# Designing a nanobody against an Aha1-type domain

The target is the Activator of Hsp90 ATPase N-terminal domain-containing protein from a Marine Group I thaumarchaeote.

Target sequence: MKPFDSFWNDLLIDLRTPKKITNWTVKKGNTGENFTAQEKNNHTILCTTPKGSEQSIPRKDFELIYENWEGYLSDRIMRKDFLPDTRFSKYTISIIHQFVN

Starting nanobody, numbered sequentially: DVQLQESGGGLVQAGGSLRLSCAASGSVTLRYSMGWWRQAPGKEREFVARISIDGSTTLADSVKGRFTISIDSAENTLALQMNRLKPEDTAVYYCFALDNGKYWGQGTQVTVSS

Backbone model:
């Protein structure tokens, strides 16, 4: 995997316009409804559900999960294990999955 | 694998202070989430404090204002400063890290006498 700073910068470029993100977890694969992600202020990704709920996810949440990505994929770290550090790990995981490859 | 070793536990009177330290293999400043959990007899392990790579911290409500979590760059350790200790703080305290896996130290006993 490329360094997080490179991934983050590429992600911000890709999300300058809103993109549809497919909900995904390692356990279930592609599931549920899609959401929309867009870069907000170079440090935050805005996620919007089809019902219009909005959640802002900071760079640090992406960095935590990205740097632990292999541990997550191999079930050494479960999604709930990120909970003390981030509350919206499913959105973060889904975005990383779509853009890391 | 990450190896974690706690130190600084002991017996202290209520109102007293202790400072726990956790040494990790490699640099603690490269960890993406490190923290402290504790387990009292007959209870489940519970969250105490964490620090992220950007320096942001979260503490459990039961310890806010009394405990401080920090990284000591000079000693390459994670620290937990525990002030105004209460008998209910009595527990085994565990250092914890996420580094492509979950890693726990062996634990250090903290006992607060009334």
């Amino acid at each position: 995997m490329k360094p997080f700073d490179s991934f983050w910068n590429d992600l911000l470029i890709d999300l300058r316009t809103p993109k549809k993100i497919t909900n995904w977890t390692v356990k279930k694969g592609n599931t549920g409804e899609n959401f929309t992600a867009q870069e907000k202020n170079n440090h935050t990704i805005l996620c919007t559900t089809p019902k219009g709920s909005e959640q802002s996810i900071p760079r640090k949440d992406f960095e935590l999960i990205y740097e632990n990505w292999e541990g997550y994929l191999s079930d050494r770290i479960m999604r709930k294990d990120f909970l003390p550090d981030t509350r919206f790990s499913k959105y973060t995981i889904s975005i990383i999955h779509q853009f890391v490859n | 694998d990450v190896q974690l070793q706690e130190s600084g536990g002991g017996l202290v009177q209520a109102g007293g202070s202790l400072r726990l330290s956790c040494a990790a293999s490699g640099s603690v400043t490269l960890r993406y989430s490190m923290g402290w959990w504790r387990q009292a007899p007959g209870k489940e392990r519970e969250f105490v404090a964490r620090i992220s790579i950007d320096g942001s911290t979260t503490l459990a409500d039961s310890v806010k204002g009394r405990f401080t979590i920090s990284i000591d760059s000079a000693e390459n350790t994670l620290a937990l400063q525990m002030n105004r200790l209460k008998p209910e703080d009595t527990a085994v305290y565990y250092c914890f890290a996420l580094d492509n896996g979950k890693y726990w130290g062996q634990g250090t006993q903290v006992t607060v006498s009334s």

All structures and binding outcomes here are computational predictions, and none has been measured.

## 1. R50F and D54Q

R50F with D54Q is predicted to be harmful. In the template, the best design so far, CDR2's Arg50 lies against target Pro84 and forms a salt bridge with Asp85, while binder Asp54 touches target Lys60. The changes remove charges that complement these partners, a possible explanation, though the variant cannot be reliably placed on the target.

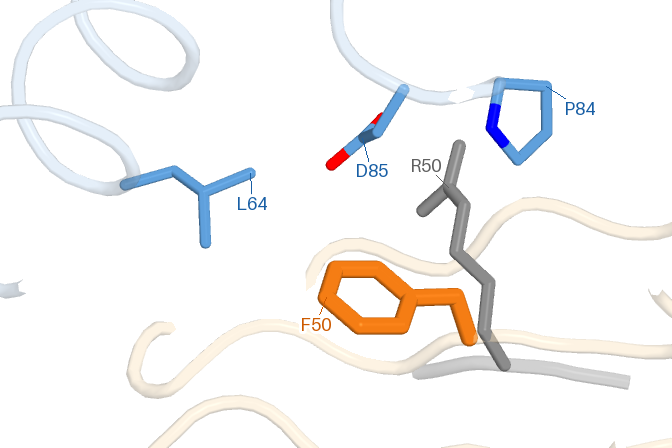
R50F near target Leu64, Pro84 and Asp85, with the old side chain gray, the new one orange and target residues blue. In every panel, a dashed line is a polar contact in that particular model; the text goes by what most predictions agree on, which may be fewer bonds.

## 2. R50G, D54S and N100M

Predicted binding is much weaker with R50G, D54S and N100M. CDR3's Asn100 ordinarily hydrogen-bonds through its backbone to target Asn68 and Arg76, and through its side chain to the backbone of Gly71. Methionine lacks that amide, and both CDR2 charges disappear too. No dependable binding geometry emerges.

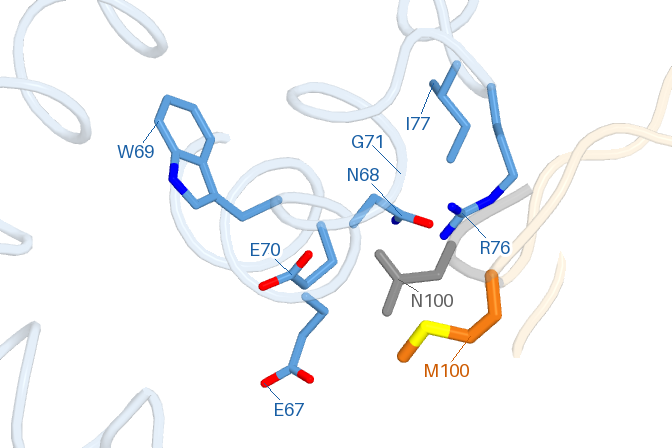
N100M near target Asn68, Gly71 and Arg76.

## 3. S33K and N100L

S33K with N100L is expected to reduce affinity sharply. CDR1's Ser33 hydrogen-bonds to target Asp85 in the template. Lysine suits that charge but may be too long, while leucine cannot reproduce Asn100's side-chain hydrogen bond. With the variant's placement uncertain, both explanations are tentative.

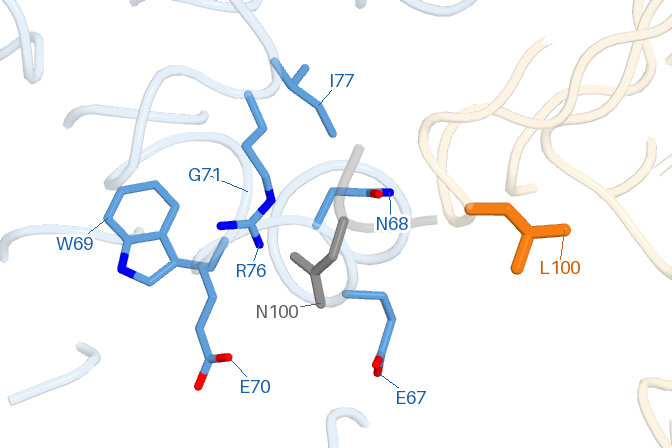
N100L near target Asn68, Gly71 and Arg76, with the variant laid onto the earlier design's pose.

## 4. M34P and D99S

M34P with D99S is predicted to be beneficial, and this variant becomes the template. CDR1 position 34 makes no consistent target contact, and CDR3 position 99 only grazes target Asn68, before and after. Elsewhere, binder Arg31 gains a salt bridge with target Glu63 and binder Ser33 settles against Asp85. Binder Arg50 loses its salt bridge, and Asn100 its packing against target Gly71.

Proline may reshape CDR1, or removing Asp99's charge may help near an acidic surface; their effects cannot be separated.

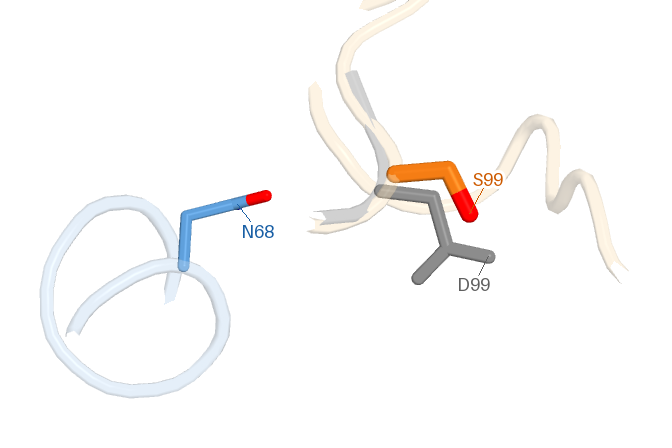
D99S beside target Asn68.

## 5. L30F and S52L

Predicted binding is essentially unchanged by L30F and S52L, so the template stays. CDR1 position 30 has no lasting target contact either way. CDR2's Ser52 touches target Lys60 and hydrogen-bonds to Asp85, whereas leucine rests against Pro84 and Asp85. The backbone of binder Ile53 gains a hydrogen bond to Asp85, perhaps offsetting contacts lost by binder Ser33, Phe47 and Arg50.

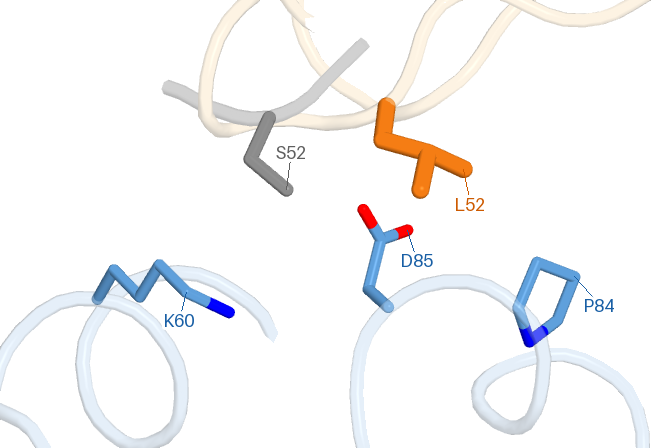
S52L near target Lys60, Pro84 and Asp85.

## 6. R50K, I53V and N100F

Together, R50K, I53V and N100F are predicted to be strongly deleterious, leaving the binding mode unresolved. The template's Arg50 now hydrogen-bonds to the backbone of target Asp81 and Leu83, which lysine may not manage despite its charge. Valine shortens binder Ile53, which touches target Glu63, and phenylalanine replaces Asn100's amide with a bulky ring.

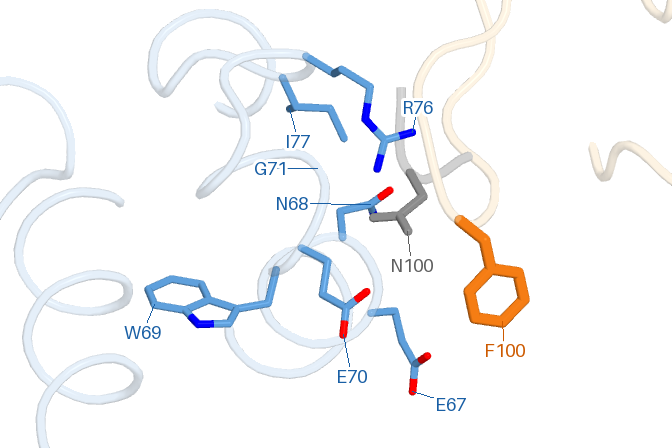
N100F near target Asn68, Glu70, Gly71 and Arg76.

## 7. Y32A and I53T

Y32A and I53T give weaker predicted binding. CDR1's Tyr32 lies across target helix residues Leu64 and Glu67, whereas alanine reaches only Leu64. Binder Thr53 adds a hydrogen bond to target Glu63, and Ser99 gains a backbone hydrogen bond to target Asn68. These gains apparently fail to make up for the lost aromatic and aliphatic surface.

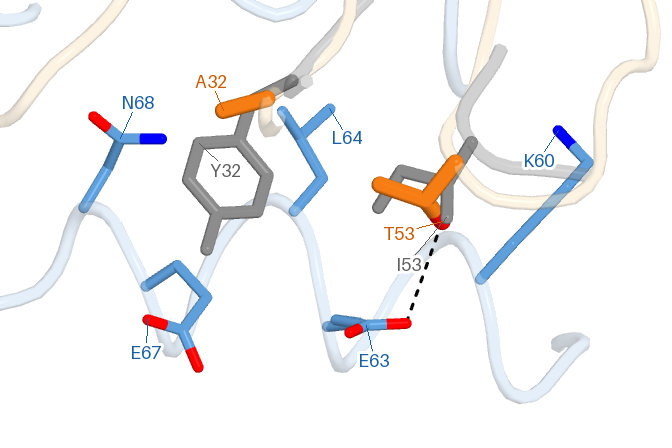
Y32A and I53T near target Glu63, Leu64 and Glu67.

## 8. S52T and D54S

S52T with D54S is expected to reduce affinity. Binder Thr52 loses serine's hydrogen bond and only skims target Asp85, while binder Ser54 hardly reaches target Lys60. The template's Ser33, Phe47 and Arg50 also give up contacts. Threonine's branch may misplace its hydroxyl, and no replacement bond appears.

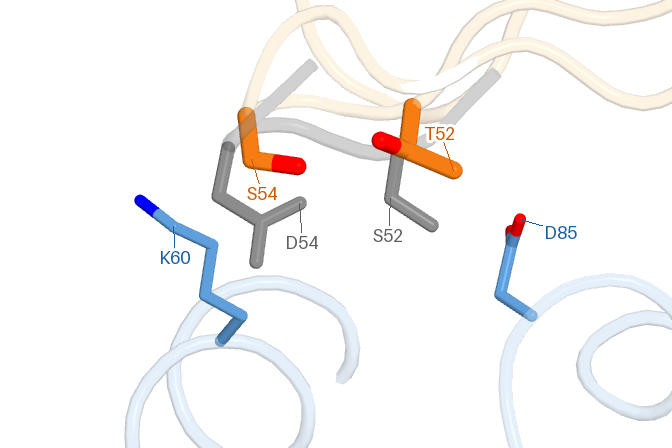
S52T and D54S near target Lys60 and Asp85.

## 9. L30F, S52L and D54S

The combination of L30F, S52L and D54S is predicted to be neutral and is not kept. Binder Leu52 contacts target Pro84, and binder Ile53 gains packing against Lys60 and Asp85 plus the backbone hydrogen bond to Asp85. Binder Ser54 loses touch with the target. Only D54S separates this from variant 5, so Asp54 appears dispensable in this setting.

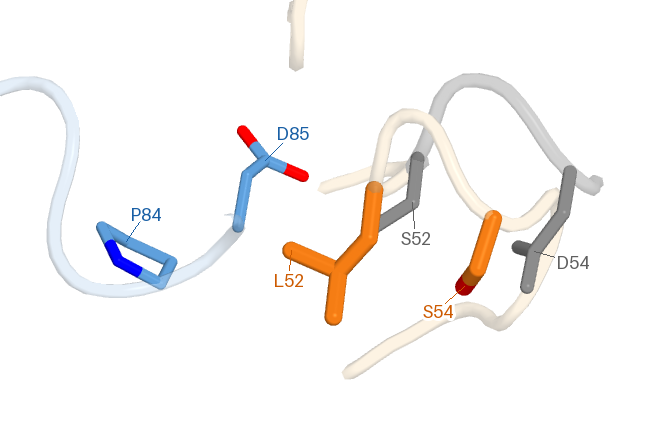
S52L and D54S near target Pro84 and Asp85, with the old binder laid onto the new pose.

## 10. S52N, L98M and N100H

Predicted binding is greatly reduced by S52N, L98M and N100H, and no trustworthy complex results. CDR3's Leu98 normally nestles against target Ile77, Asp81 and Phe82, a partly hydrophobic patch that flexible methionine may fit less well. The other changes enlarge binder Ser52 and Asn100, potentially displacing their hydrogen bonds.

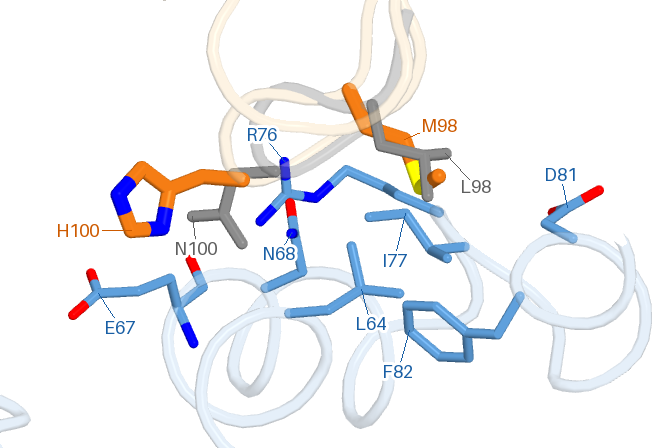
N100H and L98M near target Asn68, Arg76, Ile77 and Phe82.

## 11. R50N, F96L and N100I

R50N, F96L and N100I are predicted to be very harmful together. Binder Phe96 only brushes target Asp81, so the likelier costs are Arg50's reach to the target backbone and Asn100's hydrogen bond to target Gly71. The variant's orientation is too uncertain to check this.

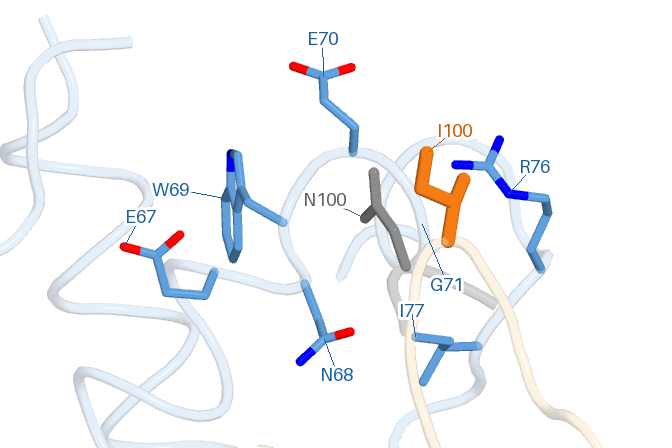
N100I near target Asn68, Gly71 and Arg76, with the variant laid onto the earlier design's pose.

## 12. S33V and N100S

With S33V and N100S, predicted binding is far weaker and the complex is poorly defined. Valine removes the binder hydroxyl that bonds to target Asp85. Serine keeps binder position 100 polar but may be too short to reach target Gly71.

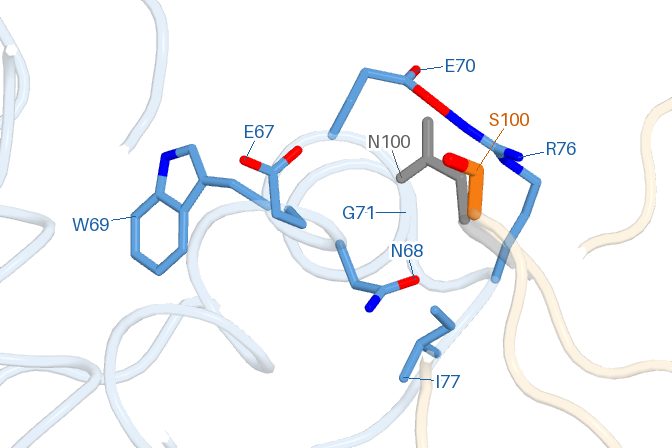
N100S near target Asn68, Gly71 and Arg76.

## 13. S99T and N100A

S99T with N100A is expected to reduce affinity greatly, again without a reliable placement. Binder Ser99 scarcely meets target Asn68 and its change is modest, so suspicion falls on the loss of Asn100's amide. Every replacement tried at 100, large or small, accompanies a steep predicted decline, although none is tested alone.

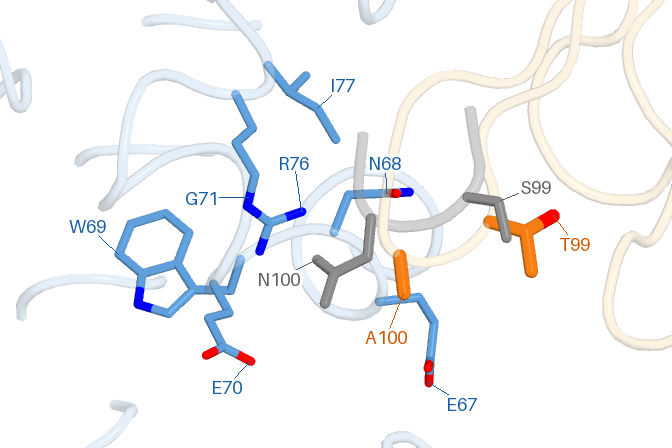
N100A and S99T near target Asn68, Gly71 and Arg76.

## 14. S52A and K102H

S52A and K102H are predicted to be strongly deleterious. CDR3's Lys102 forms a salt bridge with target Asp81, which the shorter, mostly uncharged histidine is unlikely to preserve. Alanine also removes binder Ser52's hydrogen bond to target Asp85. No clear binding mode remains to distinguish these costs.

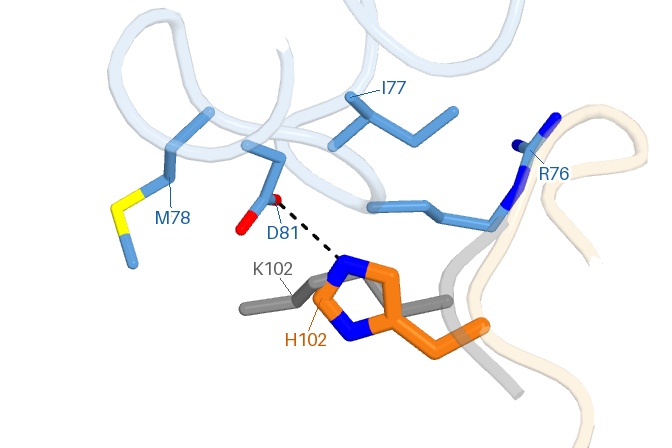
K102H near target Arg76, Ile77, Met78 and Asp81.

## 15. G101N and K102W

Predicted binding falls steeply with G101N and K102W, and the nanobody's position becomes uncertain. Binder Gly101 passes lightly by target Asn68, Arg76 and Ile77, where a side chain might crowd the interface or strain CDR3. Tryptophan cannot supply Lys102's salt bridge to target Asp81.

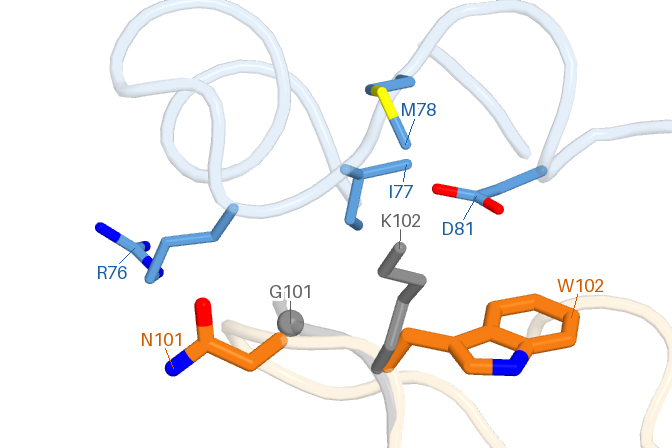
K102W and G101N near target Arg76, Ile77 and Asp81, with the variant laid onto the earlier design's pose.

## 16. L30F, S52L and T58Q

L30F, S52L and T58Q are expected to enhance affinity, and all three enter the template. As in variant 9, binder Leu52 meets target Pro84, while binder Ile53 engages Lys60 and Asp85 and bonds to Asp85 through its backbone. Binder Ser33, Phe47 and Arg50 again lose contacts.

Only T58Q distinguishes this from the neutral variant 5, pointing to CDR2's Gln58 as helpful in this setting. Neither threonine nor glutamine consistently touches the target, so its contacts do not explain the gain.

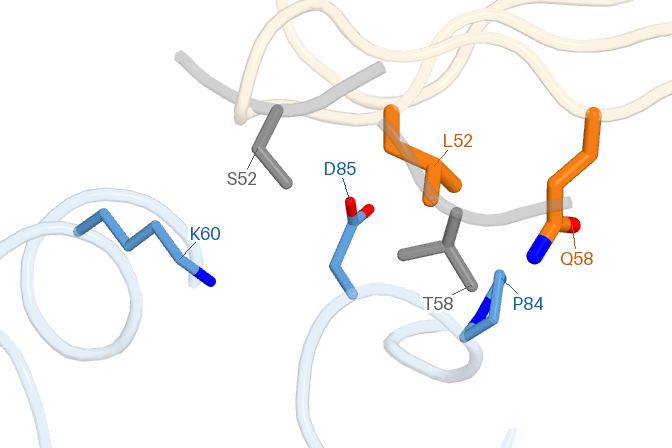
S52L and T58Q near target Lys60, Pro84 and Asp85.

## 17. S33P and L52S

S33P with L52S is predicted to be very harmful. Binder Pro33 touches target Asp85 without serine's hydrogen bond, and Ser52 gives up leucine's contact with target Pro84. Binder Ile53 loses its contacts with target Leu64 and Asp85, including the backbone bond. Arg50 regains its salt bridge to Asp85, apparently too little to compensate. Earlier templates tolerate Ser52, making proline the likelier culprit.

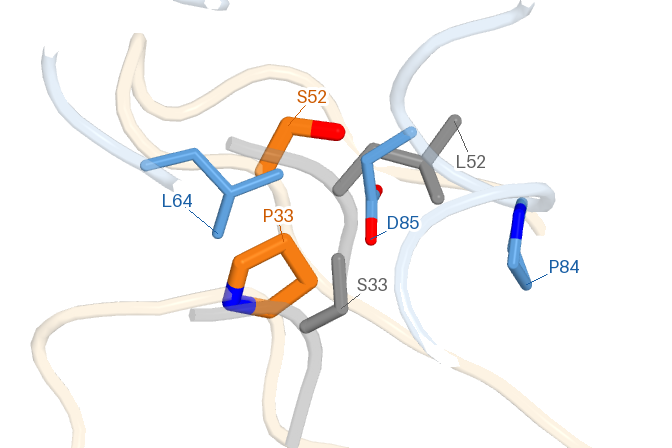
S33P and L52S near target Leu64, Pro84 and Asp85.

## What this target wants

Variant 16, carrying L30F, M34P, S52L, T58Q and D99S, is the best overall. Its predicted binding is much stronger than the starting nanobody's, with moderate confidence in the modelled interface.

Final sequence: DVQLQESGGGLVQAGGSLRLSCAASGSVTFRYSPGWWRQAPGKEREFVARILIDGSTQLADSVKGRFTISIDSAENTLALQMNRLKPEDTAVYYCFALSNGKYWGQGTQVTVSS

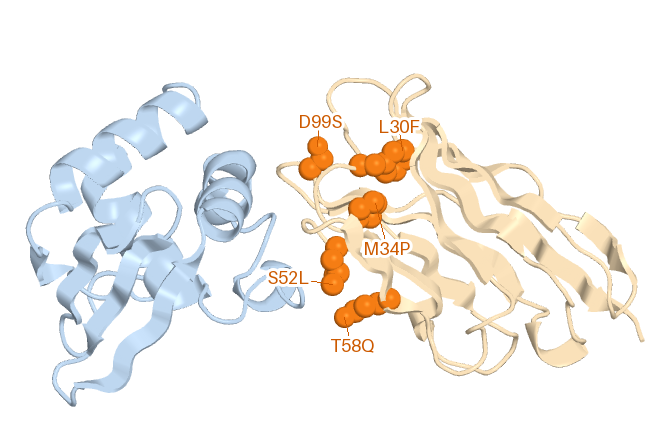
The final complex, with the target pale blue, the binder pale orange and side chains that differ from the start as orange spheres.

In CDR3, the predictions favor Asn100 bonding to target Asn68, Gly71 and Arg76, Leu98 against target Ile77 and Phe82, a small Gly101, and a positive Lys102 opposite target Asp81.

In CDR1 and CDR2, they favor aromatic Tyr32 over target Leu64 and Glu67, and Ser33's small hydroxyl at target Asp85. The long Arg50 and hydrophobic Leu52 meet target Pro84, while Ile53 packs against target Lys60 and Leu64 and offers its backbone to Asp85. Binder Pro34, Gln58 and Ser99 accompany predicted gains with little direct contact, and Asp54 appears replaceable alongside Leu52.

The predictions argue against replacing binder Asn100, Ser33, Arg50 or Lys102, or trimming Tyr32, although this evidence all comes from combined changes.